The target was a DUF2783 domain-containing protein from Pseudomonadota.

Target sequence: MHLDTRLRLPDPDAFYEALIDMHRDLPDSESQLVNAKLVLLLANQIGDLDVLREAMALARSGAAVLEGAPGAPALQ

Starting nanobody, numbered sequentially along the chain: QVQLVESGGGLVQPRGSLRLSCAASGFVSGIQIVSWYRQAPGKEREMVSTIWIKGGPTNYSDSVKGRFTISRDNAKNTVYLHMNSLKPEDTAVYYCNAFDLQNDPWGQGTQVTVSS

Computed backbone of the complex, before any changes:
């Protein structure tokens, strides 16, 4: 299957509010861990590696890579 | 069905070093992330370090960055916390925790005491 980038959330503002609230009062290191767990939980719910690989590629697009690494990924 | 056992805690002088071990047993194949936490008396439990078991990134709290190193030995199903340049504020019970989607087991903890 392919990643569907059309809006599918019935209430995006409520989701965004819940996501922000999940991080409330967390130091950066805890927020990183909580995000990692959330990614794994959501990925398991999706259960389609082709879709997940497309999502990872899109999320990585435009990211700054470490200094001295081979060039940044091309934007699409 | 996963059990975690911490070991390696003890009494150490300031600027000393210590290595903690978190040995996993039971159904370990689903474990994706292992984390070290610590809790000093009268304080909230805080995250110290995390590692993705299958060769992923490591992460550290600011309070330990540059002094502590997390590592793994998958052949032994063991995660290590290498603690260097220890300070009295590192005194705490250290716990390991594993995340595998279905379970979130904790060890019983190991005491680390840095003399003041």
């Amino acid at each position: 299957m392919h990643l569907d980038t059309r809006l599918r959330l019935p209430d995006p503002d409520a989701f965004y509010e819940a996501l922000i609230d999940m991080h409330r009062d967390l130091p950066d290191s805890e927020s990183q861990l909580v995000n990692a767990k959330l990614v794994l939980l959501l990925a398991n719910q999706i259960g389609d590696l082709d879709v997940l690989r497309e999502a990872m590629a899109l999320a990585r697009s435009g990211a700054a890579v470490l200094e001295g690494a081979p060039g940044a990924p091309a934007l699409q | 069905q996963v059990q975690l056992v911490e070991s390696g805690g003890g009494l150490v002088q300031p600027r000393g070093s210590l290595r903690l071990s978190c040995a996993a047993s039971g159904f370990v194949s689903g474990i994706q992330i292992v984390s070290w936490y610590r809790q000093a008396p009268g304080k909230e439990r805080e995250m110290v370090s995390t590692i993705w078991i299958k060769g992923g990134p490591t992460n550290y709290s600011d309070s330990v960055k540059g002094r502590f190193t997390i590592s793994r030995d998958n052949a032994k199903n063991t995660v290590y916390l290498h603690m260097n340049s220890l300070k009295p504020e590192d005194t705490a019970v250290y716990y390991c925790n594993a995340f595998d989607l279905q379970n979130d087991p904790w060890g019983q903890g190991t005491q680390v005491t840095v003399s003041s």

The effect of each swap was inferred from a predicted interface, so structures and outcomes alike were computed, not measured.

The first step, V28I in the binder's CDR1, left predicted binding about the same. Neither valine nor the slightly larger isoleucine made lasting contact with the target, so the extra carbon probably had nothing to act on. The starting design remained the running best.

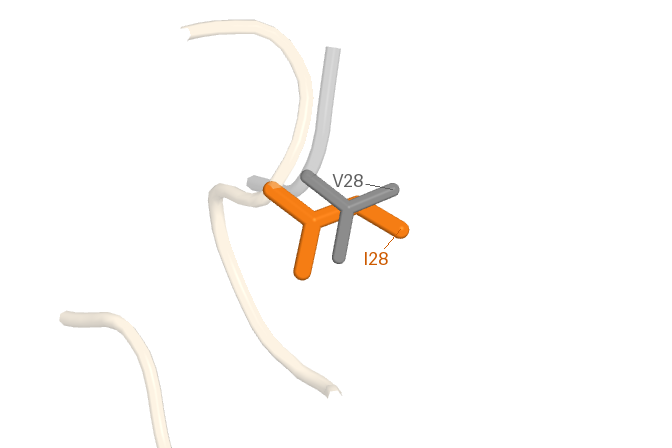
Close-up of V28I, with the old side chain gray and the new one orange; target residues, blue in close-ups, are too distant to be drawn here. In every panel, a dashed line is a polar contact in that particular model; the description keeps to bonds found in a majority of the models.

The next step, L101Q in CDR3, was predicted to improve binding. Leucine had rested against target L40, L41 and N44. Glutamine stayed against L41 and formed a hydrogen bond to the backbone of L40. Its amide offered a directional interaction that a hydrocarbon cannot make, which plausibly outweighed the lost packing. L101Q was carried forward into the running best.

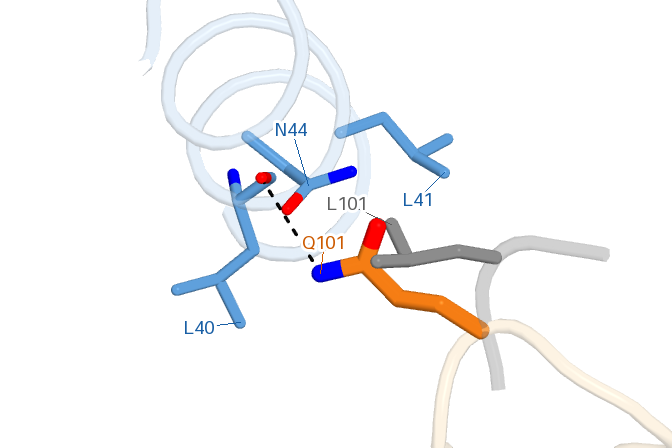
The L101Q swap beside target L40, L41 and N44.

Q32F and S35M, made together in CDR1, gave a poorer predicted binder. Phenylalanine lay against target L40, as glutamine had, while methionine pressed on target L33, which serine had only grazed. Elsewhere, binder N59 and Q101 lost their hydrogen bonds to the target backbone at S29 and L40, respectively. The added bulk may have disturbed the fit, but this step could not separate the swaps.

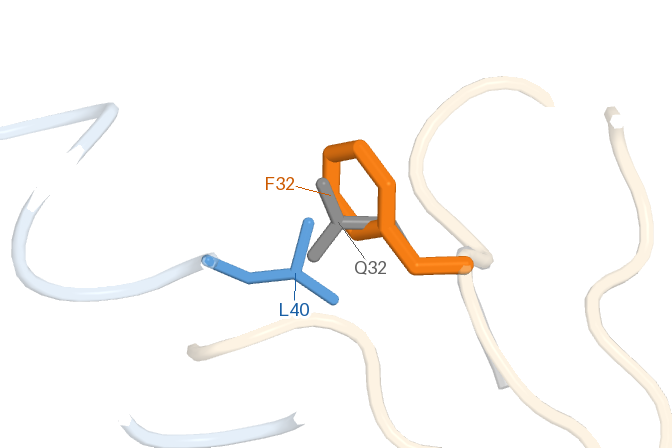
Binder swap Q32F, shown with target L40.

With F99T in CDR3, the nanobody was predicted to bind far more weakly. The phenylalanine ring had covered target K37, L40 and L41, and the threonine variant could not be placed reliably on the target. A short, polar side chain probably could not replace that broad hydrophobic contact.

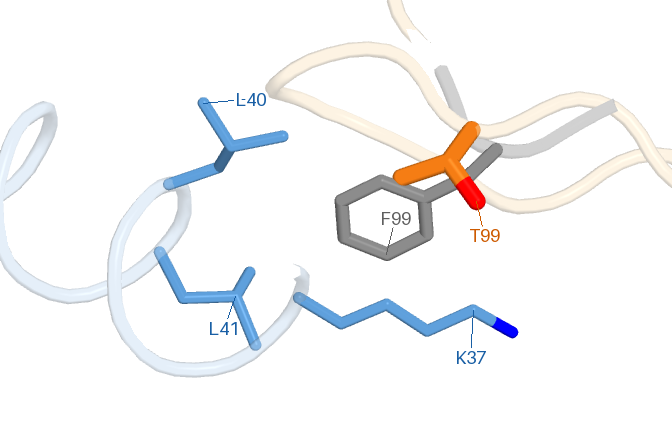
Close-up of F99T with target K37, L40 and L41.

The CDR1 swap S35Y was predicted to impair binding. Where serine had scarcely reached target L33, tyrosine lay against both L33 and K37 and hydrogen-bonded to the lysine. These added contacts did not explain the decline, although fitting a large ring here may have carried a cost.

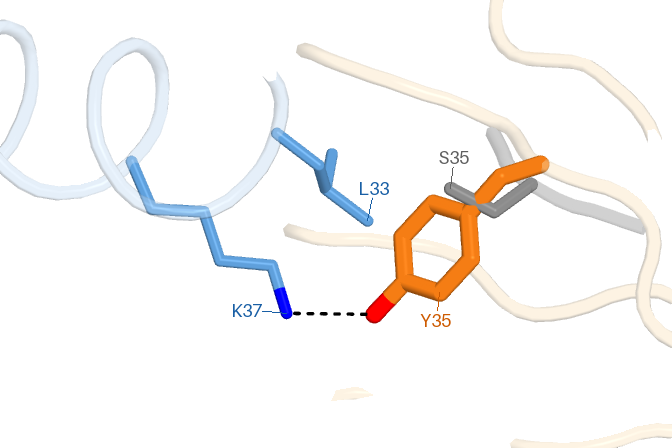
The S35Y swap next to target L33 and K37.

At the same position, S35D made a poorer predicted binder than the running best. Aspartate contacted target L33 and formed a salt bridge with target K37, while binder Y37 stopped packing against target E30. That loss, or the cost of drawing a charge out of water beside a leucine, may have outweighed the ion pair.

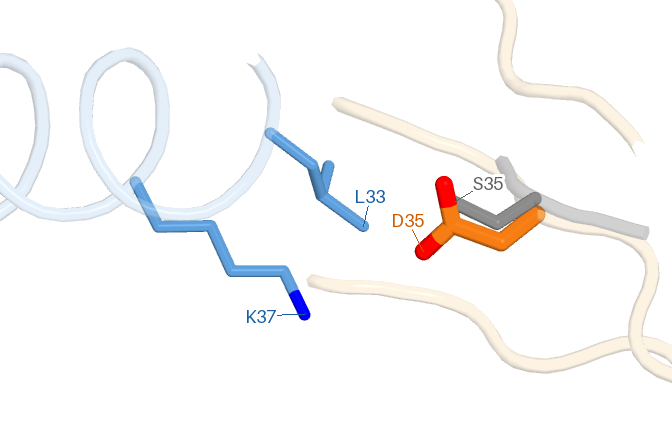
The S35D swap, drawn with target L33 and K37.

F99Y added a hydroxyl to the CDR3 ring and was predicted to impair binding. Tyrosine held on to target K37 and L40 but no longer met L41. Binder N59 gained packing against target Q32, and binder Q101 exchanged its hydrogen bond to target L40 for simple packing. The hydroxyl may have suited this leucine patch poorly and unsettled the neighboring glutamine.

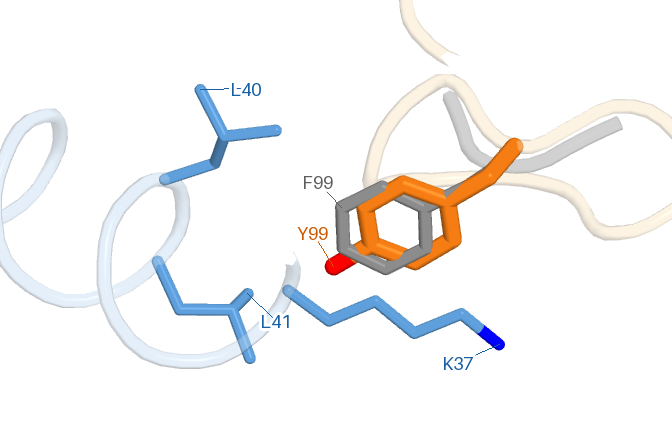
Close-up of F99Y among target K37, L40 and L41.

A step combining I33A in CDR1 with T50V in CDR2 produced a far poorer predicted binder. Isoleucine had spanned target L33 and L40, whereas alanine made no consistent contact. Valine met target L33 just as threonine had, and binder Q101 lost its hydrogen bond to the target backbone. Removing the isoleucine's hydrophobic bulk seemed the likelier cause, though neither swap was tested alone.

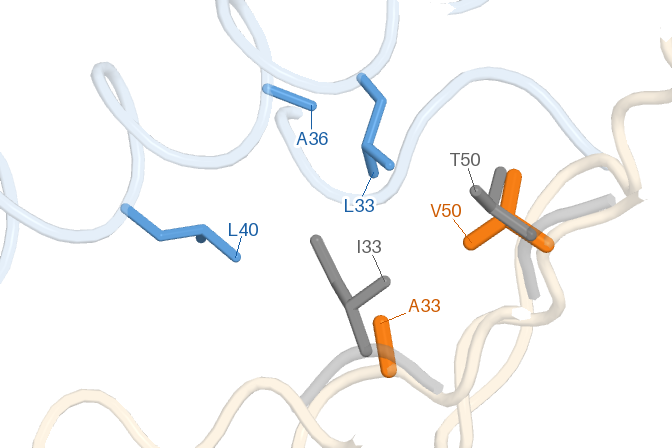
Binder swaps I33A and T50V with target L33, A36 and L40.

The CDR3 pair F99I and Q101S was predicted to impair binding severely. Phenylalanine and glutamine had together engaged target K37, L40 and L41, but the variant had no dependable binding arrangement from which to read new contacts. Isoleucine lacks the ring's flat face and serine lacks glutamine's reach, and either shortfall could have mattered.

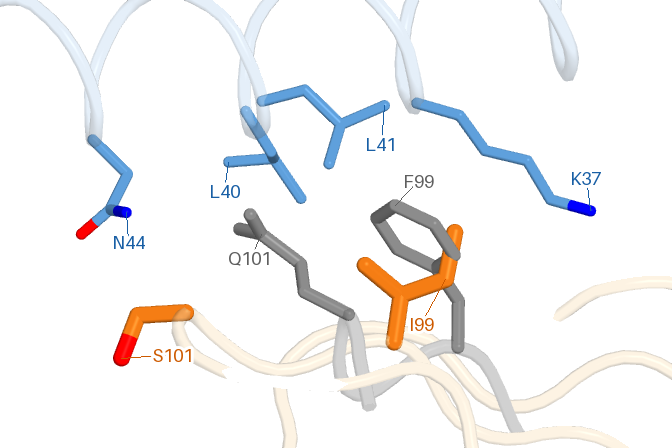
F99I and Q101S, shown with target K37, L40, L41 and N44.

With T50N and W52E in CDR2, the nanobody was predicted to bind more tightly. Asparagine preserved threonine's contact with target L33. Tryptophan had covered target A36 and L40, while glutamate only brushed A36. Meanwhile, binder I33 gained contact with target K37, and binder N59 went from hydrogen-bonding to target Q32 to packing against it. Removing the bulky ring may have let neighboring residues settle more favorably, but neither swap could be credited separately. Both joined L101Q in the running best.

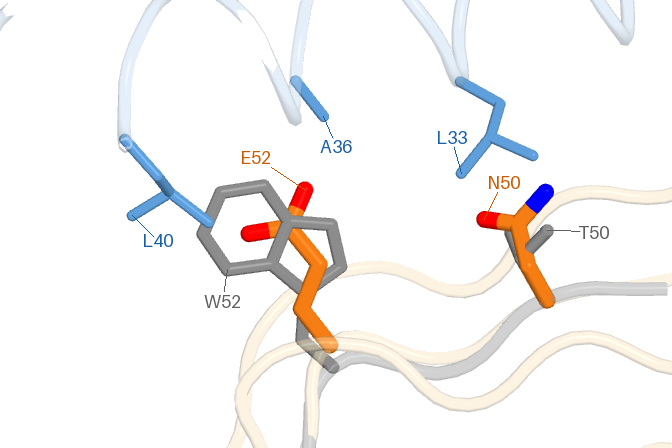
W52E and T50N beside target L33, A36 and L40.

S35N in CDR1 and N59Y in CDR2 together were predicted to impair binding. Asparagine made fuller contact with target L33 than serine had. Tyrosine stayed against target S29 and Q32 but lacked the hydrogen bond to the S29 backbone. Binder M47 gained contact with target L33 as binder N50 lost it, and binder I33 parted from target K37. The missing bond and the rearranged packing were both plausible causes.

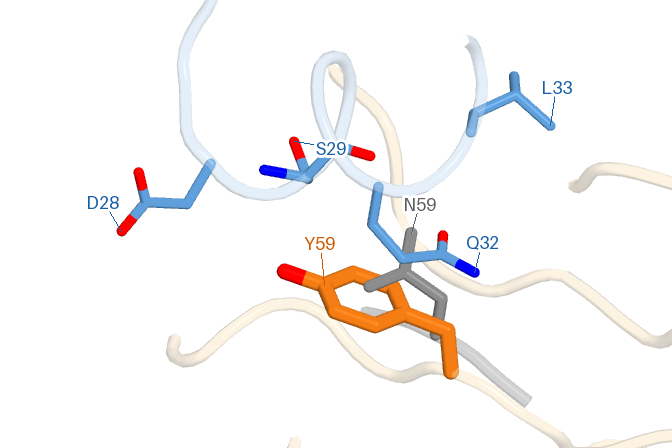
The N59Y swap with target D28, S29, Q32 and L33.

Pairing N59L in CDR2 with Q101M in CDR3 gave a much poorer predicted binder. Leucine retained contact with target Q32 but not S29, and methionine lay along target L40, L41 and N44. Neither side chain could reproduce its predecessor's hydrogen bond to the target backbone, which suggested that hydrophobic packing was an inadequate substitute for those amides.

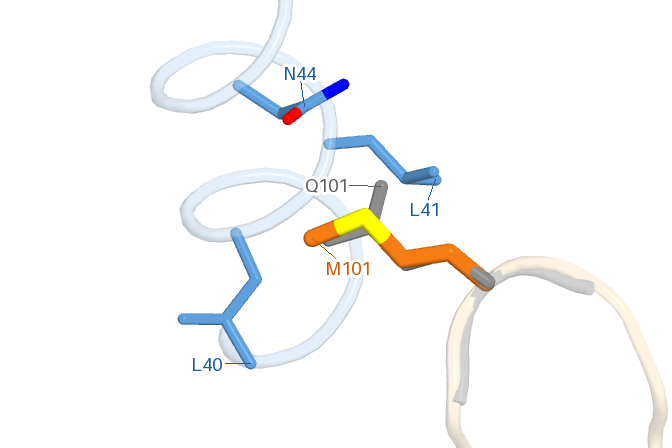
Close-up of Q101M with target L40, L41 and N44.

Q101L restored the starting residue in CDR3, and the variant was predicted to bind more weakly. Leucine again sat against target L40, L41 and N44, without glutamine's hydrogen bond to the L40 backbone. The preference for glutamine therefore held both before and after the CDR2 changes, supporting a role for that bond.

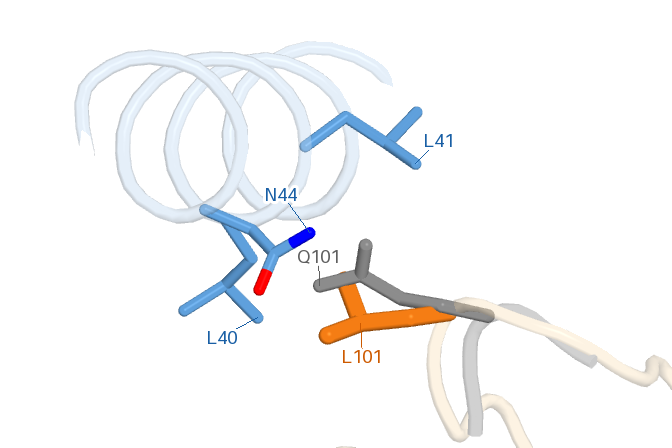
The Q101L swap beside target L40, L41 and N44.

The next step joined Q32V in CDR1 with N50A in CDR2 and was predicted to impair binding greatly. Valine kept glutamine's contact with target L40, but alanine hardly reached target L33, which binder M47 now contacted. Binder I33 lost target K37, and binder Q101 lay against L40 without hydrogen-bonding to it. The shorter side chains may have changed how the loops sat, though their separate effects remained unknown.

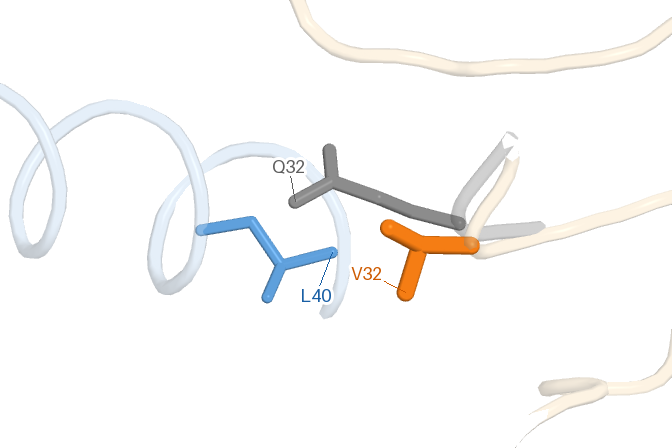
Binder swap Q32V next to target L40.

Q101W in CDR3 yielded a far poorer predicted binder. Tryptophan spread over target L40, L41 and N44 but did not make glutamine's backbone hydrogen bond. Binder N59 regained its hydrogen bond to target Q32, while binder I33 lost contact with target K37. The drop exceeded that with leucine, perhaps because the rigid ring was also harder to accommodate.

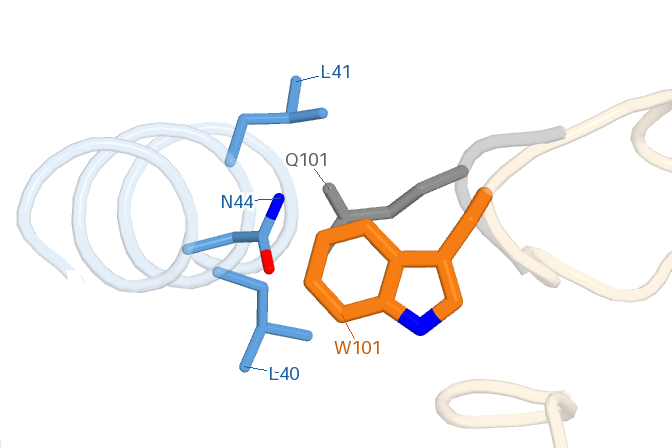
The Q101W swap, drawn with target L40, L41 and N44.

With S35H in CDR1 and F99Q in CDR3, the design was predicted to bind much more weakly. Serine had grazed target L33 and phenylalanine had covered target K37, L40 and L41, but the variant's placement was too uncertain to assign contacts. This matched the other variants lacking an aromatic ring at position 99, although histidine may also have contributed.

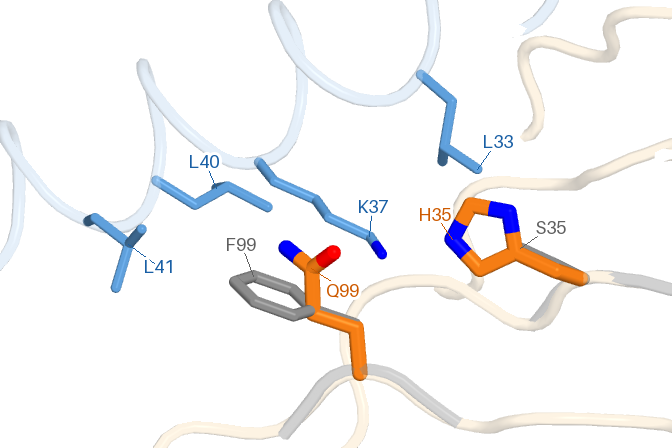
F99Q and S35H laid onto the earlier design's pose, with target L33, K37, L40 and L41.

On its own, the CDR1 swap Q32F was predicted to impair binding. Phenylalanine met target L40 as glutamine had, yet binder I33 lost target K37 and binder Q101 lost its hydrogen bond to L40. That bond had disappeared in every variant replacing binder Q32, hinting that this glutamine helped preserve the geometry around target L40.

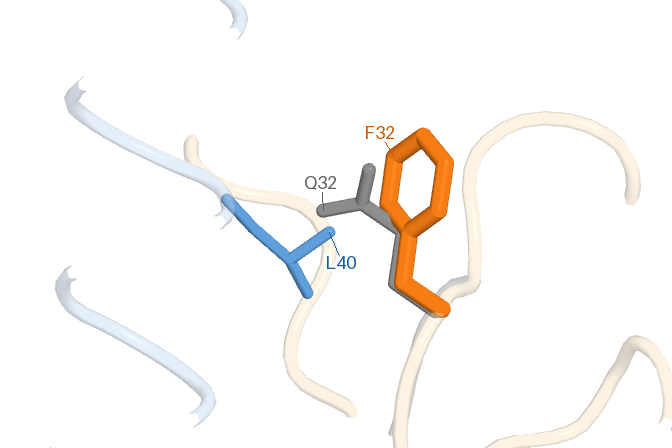
Close-up of binder swap Q32F with target L40.

I33L, also in CDR1, made a poorer predicted binder. Isoleucine had reached target L33, A36, K37 and L40, whereas the new leucine met only target L33. Because these side chains are alike in size and hydrophobicity, the difference probably lay in where they branch.

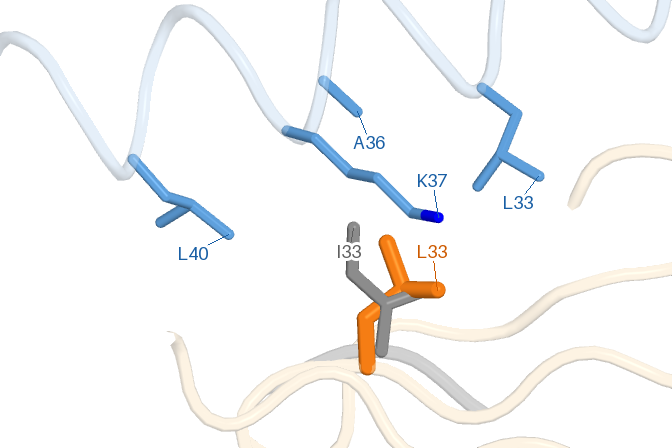
Binder swap I33L among target L33, A36, K37 and L40.

A variant carrying I33H in CDR1 and T58I in CDR2 was predicted to bind far more weakly. Histidine only skimmed target L33, A36 and L40, the contact with K37 was gone, and the nanobody shifted on the target. Binder position 58 made no persistent contact before or after. The polar ring at position 33 was thus the likelier cause, though it was not tested alone.

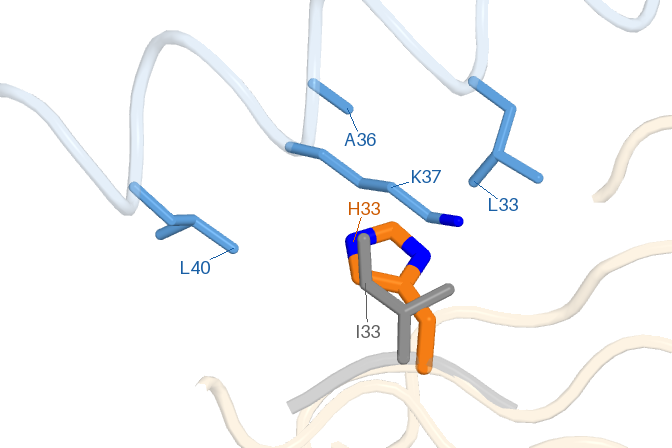
Binder swap I33H with target L33, A36, K37 and L40.

The best design overall carried T50N, W52E and L101Q. It was a far better predicted binder than the starting nanobody, although confidence in its modelled interface was only moderate.

Final sequence: QVQLVESGGGLVQPRGSLRLSCAASGFVSGIQIVSWYRQAPGKEREMVSNIEIKGGPTNYSDSVKGRFTISRDNAKNTVYLHMNSLKPEDTAVYYCNAFDQQNDPWGQGTQVTVSS

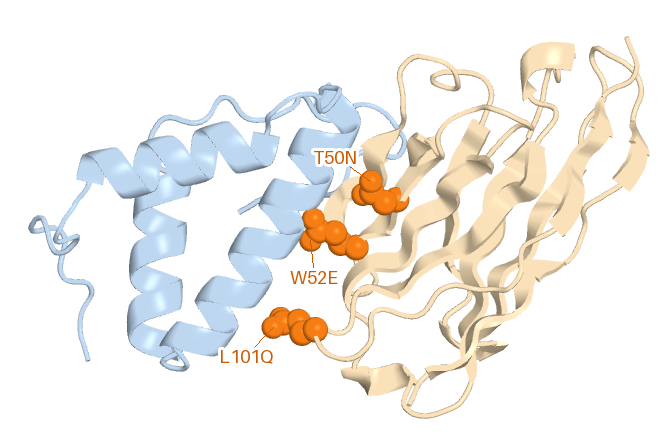
The whole final complex, with the target pale blue, the binder pale orange and the side chains that differ from the start as orange spheres.

The predictions favored a binder that covered the target's helical surface from S29 to N44 with well-fitted hydrophobic side chains flanked by polar ones. Binder I33 and F99 carried the hydrophobic center, with isoleucine across target L33, A36, K37 and L40, and phenylalanine against K37, L40 and L41. Shape appeared to matter at both, since even I33L and F99Y were predicted to impair binding.

On the flanks, the predictions favored amides able to hydrogen-bond to the target backbone: binder Q101 to L40 and binder N59 to S29. The evidence was firmer for Q101, because N59 was only changed in paired swaps. Glutamine was also preferred at binder position 32, as was a small serine at 35. In CDR2, asparagine at 50 and glutamate at 52 were favored as a pair. Binder framework residues Y37 and M47 met target E30, with Y37 hydrogen-bonding to it and M47 also reaching S29, but neither was varied.

The predictions argued against removing the ring at binder position 99, reshaping the isoleucine at 33, placing hydrophobic side chains at 32 or 101, or enlarging the serine at 35. Extra contacts, even a salt bridge, did not by themselves make a better predicted binder, and every variant that gave up the backbone hydrogen bond at S29 or L40 was predicted to bind more weakly.